Supplementary Note: Sequential residue replacements in a 65-residue minibinder against a bacterial PemK/MazF family toxin

The target is a type II toxin-antitoxin system toxin of the PemK/MazF family, from Bacteria.

Target sequence: MPSATFEPGTLVVVPFPFTDSATTKRRPAVVLSSAAFNSTNGHVILAMITTAKHSSWTGDMPIRDWKKCGLPQPCIVRPKVFTLDLRFVERALGKLTPRDAIAFRSVINDTVMNHWSGN

Starting binder sequence: MKKEYLIELAKSLLKYTFKELGEIAEVKLKNAKSKKEREWFIDFISKNMKATWEDVQALLKEAEQ

The predicted pose of the binder on its target:
Amino acid sequence: MPSATFEPGTLVVVPFPFTDSATTKRRPAVVLSSAAFNSTNGHVILAMITTAKHSSWTGDMPIRDWKKCGLPQPCIVRPKVFTLDLRFVERALGKLTPRDAIAFRSVINDTVMNHWSGN
Amino acid sequence: MKKEYLIELAKSLLKYTFKELGEIAEVKLKNAKSKKEREWFIDFISKNMKATWEDVQALLKEAEQ
Repeated sequence: MPSATFEPGTLVVVPFPFTDSATTKRRPAVVLSSAAFNSTNGHVILAMITTAKHSSWTGDMPIRDWKKCGLPQPCIVRPKVFTLDLRFVERALGKLTPRDAIAFRSVINDTVMNHWSGN
Repeated sequence: MKKEYLIELAKSLLKYTFKELGEIAEVKLKNAKSKKEREWFIDFISKNMKATWEDVQALLKEAEQ
């Protein structure tokens, strides 16, 4: 069972539907919510990760050190926020490097991270 | 994927994602410092609510198969 103590910036595997297909696949996502929030509420707030080839949203942030955090190819973090019950988080892949975590907080911090009670 | 799993995943997305997006909207729209910032937050929330609804619909459609 995955740990309820995932920290912000942790990359995890979650089930996720493709909107142009009737199939659900596993894909990476990055944890936004604090370990305290996750543990208290039993759910986790995530941002979608997808391949750089499929980057199409304003605010998509490239993950510069994708190899170091366990991704098999260039990826971006999309400002698509979703929240899942912790039972759906399958495993940790890795963690954003410090420079990617800083860039990530710069892109999403003013909109998402600052108003969660988990800090 | 099993039908029951897909339904539970859809319920989780529907219940928690809209709750958390609503809380973000309440705080950020109340605290926005400019028209540009307010418009950005409205667009962010709108895109995310639409995408979440589409994900829920896709999961429920897959569960029917």

All structures and binding outcomes below are computed, from scores given to model-generated interfaces, and none is measured.

The first candidate carries the replacements Y5F and E54R in the binder. It scores far below the starting design, which remains the current lead. Y5, on the first helix, lies against the target's P15 and F88, while E54, on the second helix, has no lasting contact with the target. The model gives the variant no trustworthy placement, so its new contacts are unknown. Phenylalanine keeps the aromatic ring and E54R reverses a charge, but the old contacts do not explain so large a drop, and the pair cannot be separated.

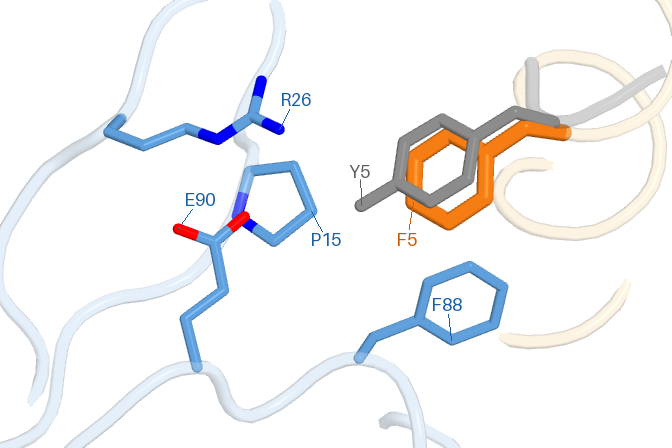
Close-up of Y5F laid onto the earlier design's pose, with the old side chain gray, the new one orange, and the target's P15, R26, F88 and E90 blue. Dashes in these pictures mark polar contacts in a single prediction; the text counts only contacts that most of the models share.

The next candidate combines L9I with A51V. Predicted affinity decreases greatly, and the lead is unchanged. L9 sits on the first helix against the target's P15 and F88; A51 sits on the second, against the target's W57 and K80. Neither new side chain is placed reliably. Valine is bulkier than alanine and may crowd the space beside W57 and K80, though L9I could equally be responsible.

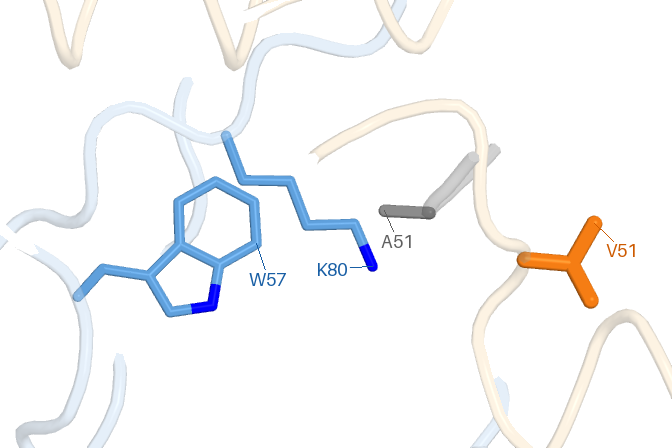
Close-up of A51V laid onto the earlier design's pose, with the target's W57 and K80.

Y16H and N31K, both on the first helix, make up the following candidate. It is superior by the score and becomes the current lead. Y16 touches the target's H43, T83 and D85. H16 still touches H43 and T83, and now hydrogen-bonds to H43 and D85. A plausible reason is that histidine, smaller and more polar than tyrosine, suits these polar neighbors. Residue 31 has no lasting target contact before or after. Elsewhere, binder E37 gains a hydrogen bond to target N109 and W40 reaches I108 and N109, while F44 leaves P79. The two replacements are not tested apart.

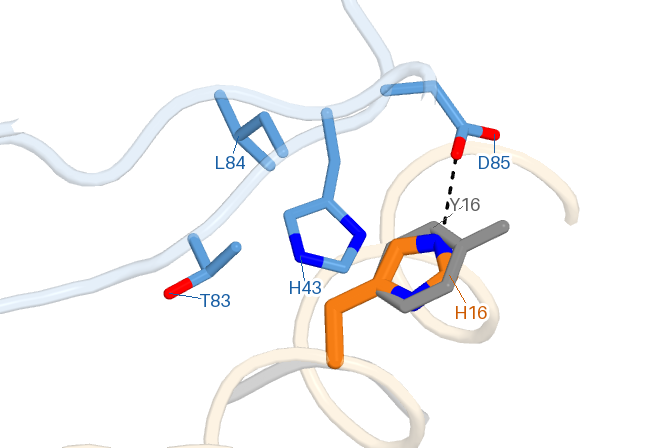
Close-up of Y16H, with the target's H43, T83, L84 and D85.

On this lead, a candidate introduces L13F and L59V. It ranks worse, and the lead stands. L13, on the first helix, rests against the target's F82 and L84, but F13 keeps only F82. On the second helix, L59 touches P17 and T24, and the shorter V59 keeps only P17. H16 also loses its hydrogen bonds to H43 and D85, and L9 loses L84, although T17 gains hydrogen bonds to T83 from both its backbone and its side chain. The larger ring at 13 may disturb its neighbors, but L59V shares the blame.

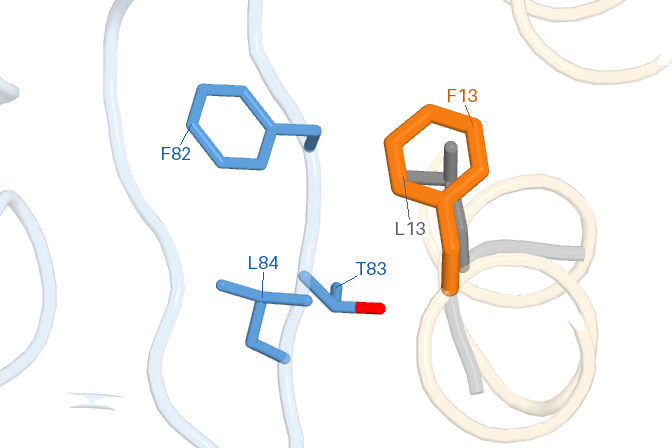
Close-up of L13F, with the target's F82, T83 and L84.

L6R and F41L are the replacements in the next candidate. By the model it is far less likely to bind, so neither is kept. In the lead, L6 on the first helix only grazes the target's T24, and F41 on the second helix lies against N109 and V112. The variant's interface is not predicted with confidence. F41L gives up an aromatic ring and L6R puts a long charged chain where a hydrophobic one was; either could plausibly contribute.

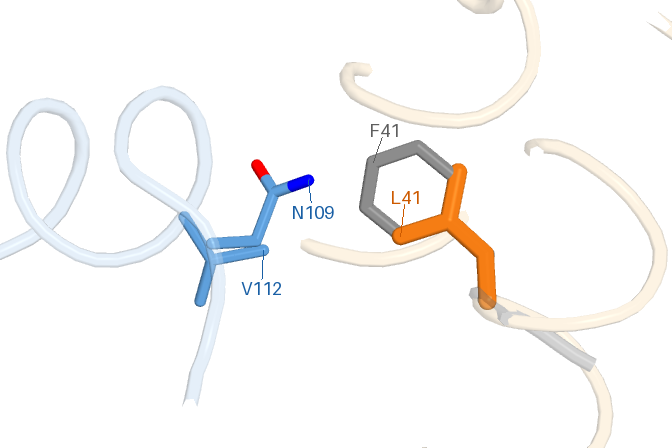
Close-up of F41L laid onto the earlier design's pose, with the target's N109 and V112.

Another candidate pairs T17S with N48Q. It is far inferior by the score, and the lead does not change. T17, on the first helix, touches the target's F82, and its side chain hydrogen-bonds to the backbone of T83. N48, on the second helix, uses its side chain to hydrogen-bond to the backbone of P79 and V81. No dependable pose shows what replaces these contacts. Serine keeps threonine's hydroxyl but loses its methyl group, which may weaken the contact with F82; the effect of N48Q cannot be told apart here.

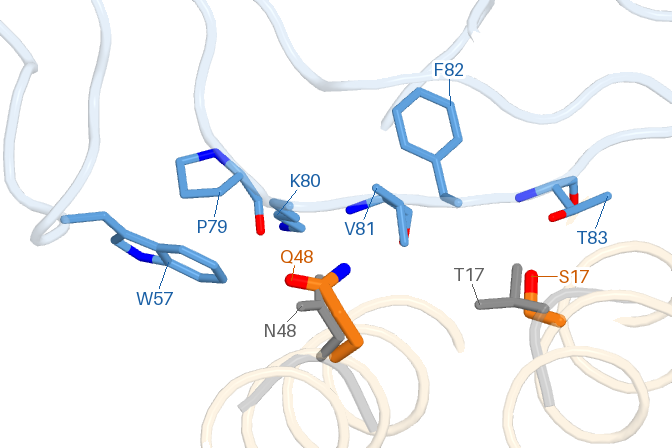
Close-up of N48Q and T17S laid onto the earlier design's pose, with the target's W57, P79, K80, V81, F82 and T83.

L13F returns in the next candidate, this time with E62D. Predicted affinity decreases greatly, and the lead is retained. L13 sits against the target's F82 and L84. E62, near the end of the second helix, touches T23 and T24 and hydrogen-bonds to both the backbone and the side chain of T24. The new contacts cannot be read with confidence. Aspartate has the same charge as glutamate but is shorter, so it may fail to reach T24, while L13F is again present in a losing pair.

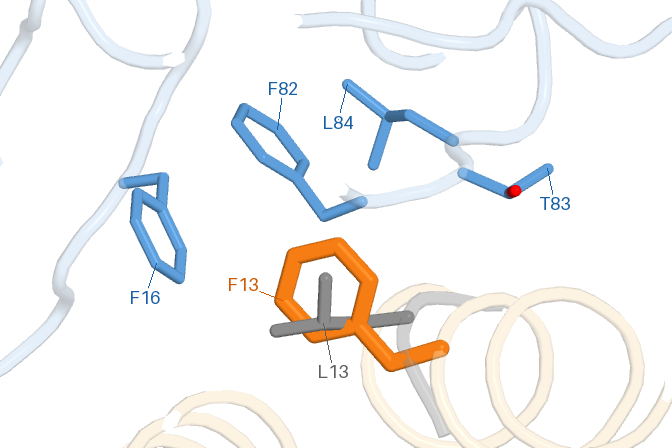
Close-up of L13F, with the target's F16, F82, T83 and L84.

The replacements E37Y and Q65R come next. This candidate ranks far worse than the current lead, which is kept. E37, on the second helix, hydrogen-bonds to the target's N109, whereas Q65, at the chain's end, has no lasting target contact. The model does not settle on a believable position for either new residue. Tyrosine exchanges a compact acid for a bulky ring, which may fit poorly beside N109, but Q65R is not excluded as a cause.

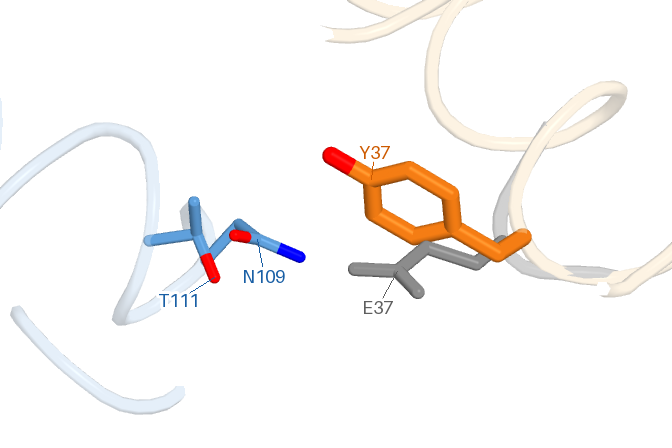
Close-up of E37Y laid onto the earlier design's pose, with the target's N109 and T111.

I24L and A51S form the next candidate. By the model it is more likely to bind, and it becomes the current lead. On the first helix, L24 touches the same target residues as I24 did: V112, H115 and W116. On the second, S51 stays against W57 and exchanges its contact with K80 for a hydrogen bond. Serine's hydroxyl, absent from alanine, offers a likely reason, though the gain belongs to the pair. F44 also reaches I108. E37 loses its hydrogen bond to N109, so that bond does not appear indispensable.

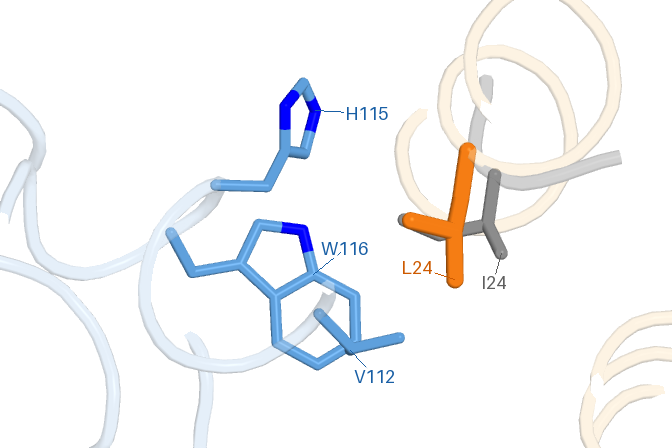
Close-up of I24L, with the target's V112, H115 and W116.

A candidate with L9V and S12F, both on the first helix, follows. It scores far below the current lead, which remains in place. L9 touches the target's P15, L84 and F88. S12 touches F88, and its side chain hydrogen-bonds to the backbone of D85. The variant's pose is too uncertain to show new contacts. Phenylalanine has no polar group in its side chain with which to keep the bond to D85, and valine offers less surface than leucine; the two losses cannot be weighed separately.

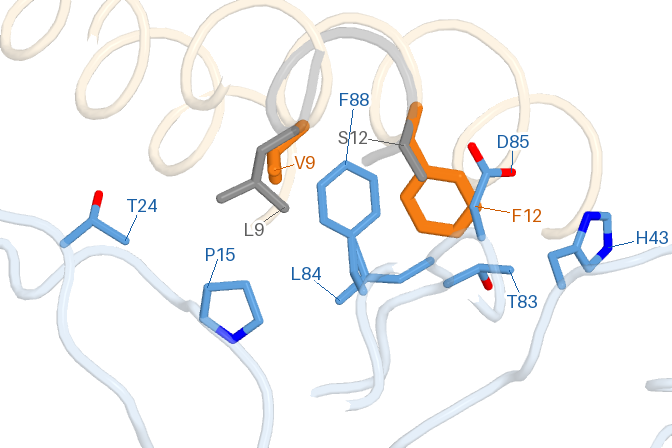
Close-up of S12F and L9V laid onto the earlier design's pose, with the target's P15, T24, H43, T83, L84, D85 and F88.

The next candidate carries F41Y and N48Q, both on the second helix. Its predicted affinity increases, and it becomes the current lead. F41 rests against the target's N109 and V112; Y41 keeps V112 and gains a hydrogen bond to T111. Q48 preserves the side-chain hydrogen bonds to the backbone of P79 and V81. Tyrosine's added hydroxyl probably helps at T111, but the pair is credited jointly. Binder A58 gains T19 and E62 gains A22, while T17 loses F82, E20 loses T83 and F44 loses V81.

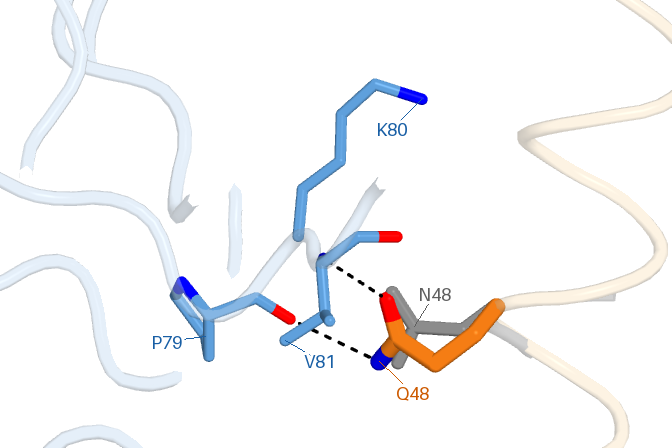
Close-up of N48Q, with the target's P79, K80 and V81.

L6Q and F44D are then introduced together. The result is far inferior by the score, and the lead is unaltered. L6 lies against the target's T24, and F44, on the second helix, against V112. Neither replacement receives a reliable placement. Aspartate puts a negative charge where a hydrophobic ring faced a hydrophobic valine, a likely source of trouble, though L6Q also removes a hydrophobic side chain.

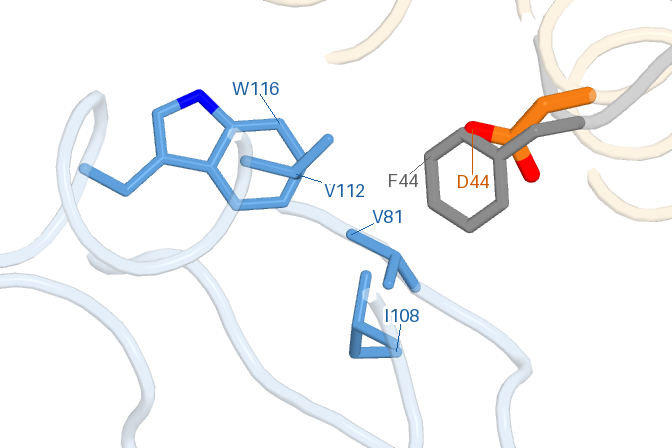
Close-up of F44D laid onto the earlier design's pose, with the target's V81, I108, V112 and W116.

Another candidate combines L13F with Q48N, the latter restoring the earlier asparagine. It ranks far worse, and both are set aside. L13 touches the target's F16, F82 and L84; F13 keeps all three and adds P17. N48 keeps the hydrogen bonds to the backbone of P79 and V81 and also touches K80. Elsewhere, L6 loses T24, L9 loses L84 and H16 loses its contact with D85, while T17 regains F82, E20 regains T83 and S51 adds contact with K80. The contact changes alone do not account for so large a decline.

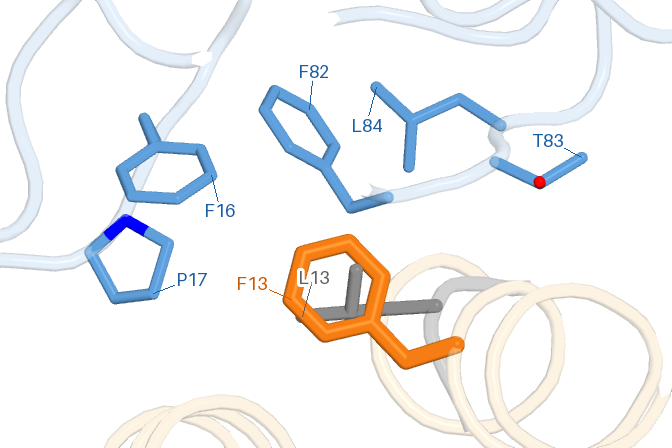
Close-up of L13F, with the target's F16, P17, F82, T83 and L84.

S12D and L24I, both on the first helix, are the next replacements. By the model, this candidate is much less likely to bind, and the lead is kept. S12 touches the target's F88 and hydrogen-bonds through its side chain to the backbone of D85; L24 touches V112, H115 and W116. The new arrangement is not resolved with confidence. S12D brings a negative charge close to the acidic D85, so repulsion is a reasonable suspicion. Isoleucine was present at 24 in an earlier lead, but its share here is not isolated.

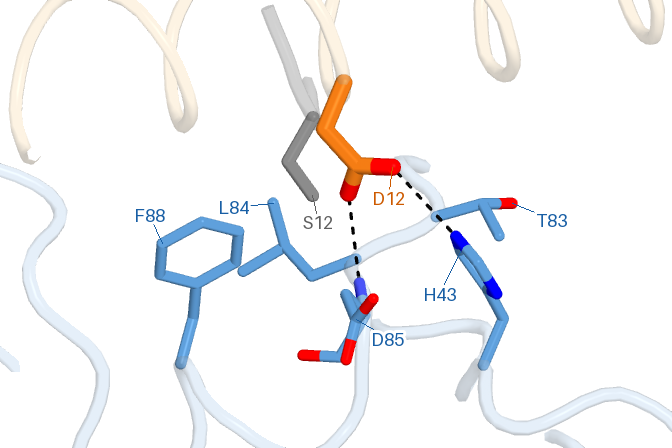
Close-up of S12D, with the target's H43, T83, L84, D85 and F88.

T17S is next combined with L24I. The candidate scores far below the current lead, which stays as it was. T17's side chain hydrogen-bonds to the backbone of the target's T83, and L24 lies against V112, H115 and W116. No sound pose is available for the variant. Serine could in principle still form the bond, so the loss of threonine's methyl group is the more likely difference at 17, but the pairing leaves this open.

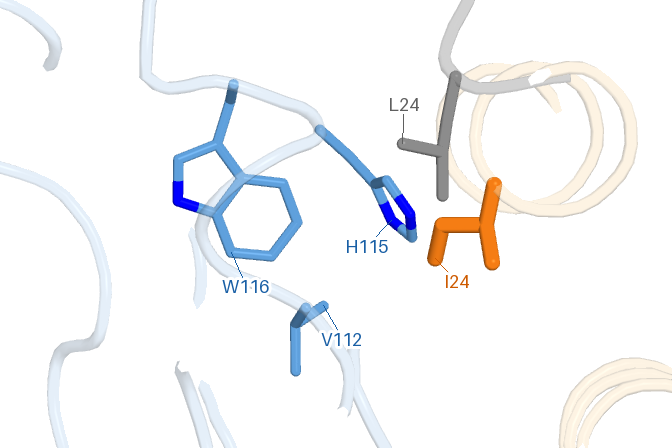
Close-up of L24I, with the target's V112, H115 and W116.

L9W and L13Y make up the following candidate. Predicted affinity decreases greatly, and neither enters the lead. Yet both new side chains gain contacts: W9 keeps the target's P15, L84 and F88, adds F16 and P17, and hydrogen-bonds to the backbone of P15, while Y13 keeps F16, F82 and L84 and hydrogen-bonds to K80. M1 and L6 also reach P17, and T17 reaches F82. Against this, Y5 loses P15, L6 loses T24 and H16 loses its hydrogen bond to H43. Two larger rings may displace these neighbors, but the contacts explain the result only in part.

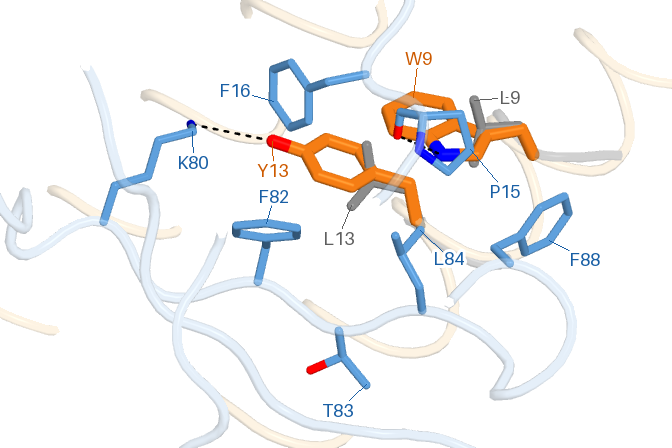
Close-up of L9W and L13Y, with the target's P15, F16, K80, F82, T83, L84 and F88.

The second helix receives S51K and D55S in the next candidate. It is far inferior by the score, leaving the lead intact. S51 touches the target's W57 and hydrogen-bonds to K80; D55 touches F16 and P17 and forms a salt bridge with K80. The replacements have no trustworthy modelled position. Together they add a positive charge near K80 and remove the negative one that pairs with it, which plausibly makes this region repulsive.

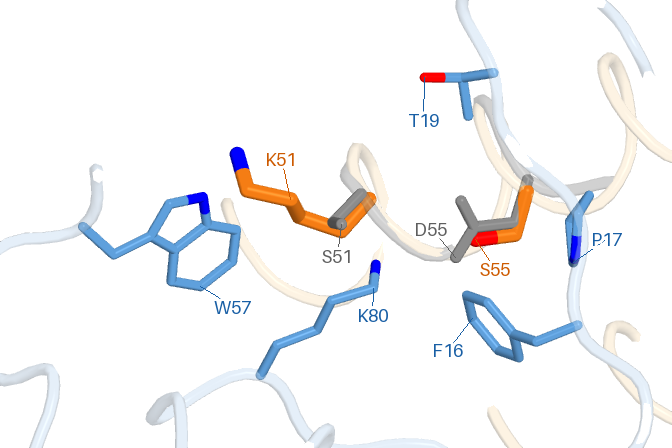
Close-up of D55S and S51K laid onto the earlier design's pose, with the target's F16, P17, T19, W57 and K80.

K19E and E62Y are combined next. This candidate ranks far worse, and the lead holds. K19, on the first helix, makes only marginal contact with the target's N41 and H43. E62 touches A22, T23 and T24 and hydrogen-bonds to T24's backbone and side chain. The model cannot place the new residues with assurance. Tyrosine lacks glutamate's acidic group and is much bulkier, which may cost the contacts at T24, but the charge reversal at 19 may also matter.

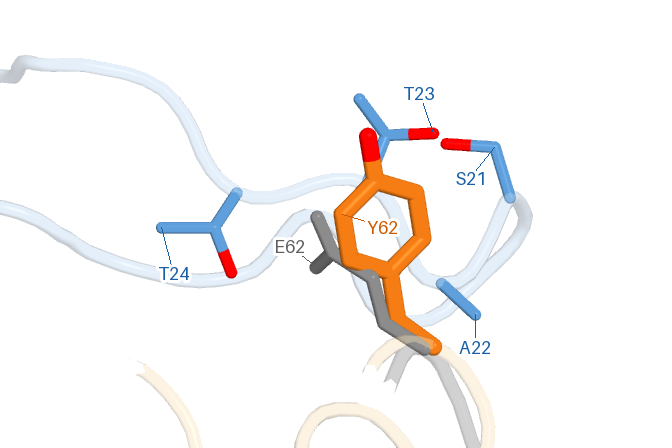
Close-up of E62Y laid onto the earlier design's pose, with the target's S21, A22, T23 and T24.

A further candidate carries K28F and S51E. It is much less likely to bind, by the model, and the current lead is retained. K28, on the first helix, touches the target's T111 and hydrogen-bonds through its side chain to T111's backbone; S51 touches W57 and hydrogen-bonds to K80. The variant's contacts remain undetermined. Phenylalanine's side chain cannot form K28's hydrogen bond. Glutamate carries a charge opposite to that of K80, so if S51E contributes, size rather than charge may be the problem.

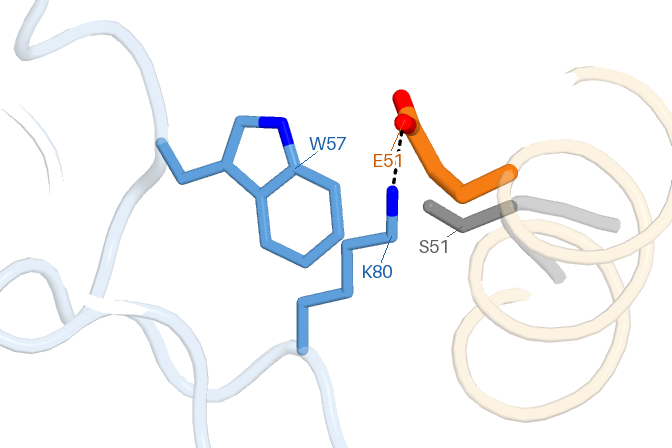
Close-up of S51E, with the target's W57 and K80.

The best design overall is therefore the lead carrying Y16H, N31K, I24L, A51S, F41Y and N48Q, and it ranks far better than the starting design.

Final binder sequence: MKKEYLIELAKSLLKHTFKELGELAEVKLKKAKSKKEREWYIDFISKQMKSTWEDVQALLKEAEQ

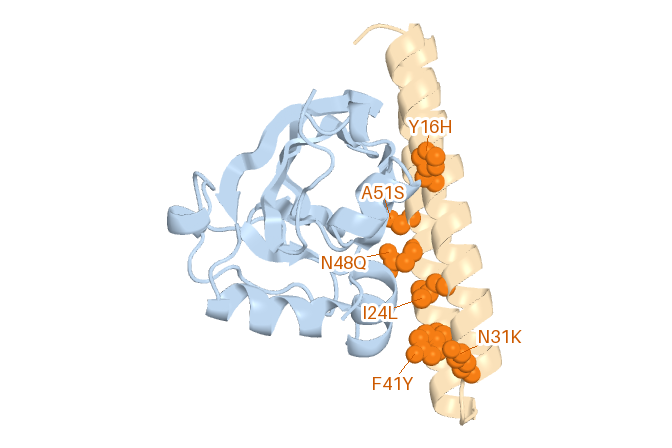
The whole final complex, with the target pale blue, the binder pale orange, and the side chains that differ from the start shown as orange spheres.

Taken together, the predictions favor a binder whose first helix sets hydrophobic side chains against the target's P15, F16, F82, L84 and F88, with polar ones between them. Leucine is favored at 9 and 13: every pair containing a substitute there ranks worse, even when larger rings add contacts. Serine at 12 and threonine at 17 suit the backbone of D85 and T83, and histidine at 16 suits H43 and D85. Leucine serves at 24 against V112, H115 and W116, and lysine at 28 serves T111.

On the second helix, the predictions favor tyrosine at 41, near T111 and V112, and a hydrophobic ring at 44. Position 48 needs a side chain that can hydrogen-bond to the backbone of P79 and V81; asparagine and glutamine both do so. Position 51, beside W57 and K80, appears to want a small residue, with serine adding a hydrogen bond, since valine, lysine and glutamate all occur in losing pairs. An acid at 55 complements K80, and glutamate at 62 suits T24.

What the predictions advise against is added bulk at 13 and 51, a negative charge at 12 or 44, and loss of the acid at 55 or 62. Because all these replacements were made in pairs, each lesson is a tendency rather than an isolated effect.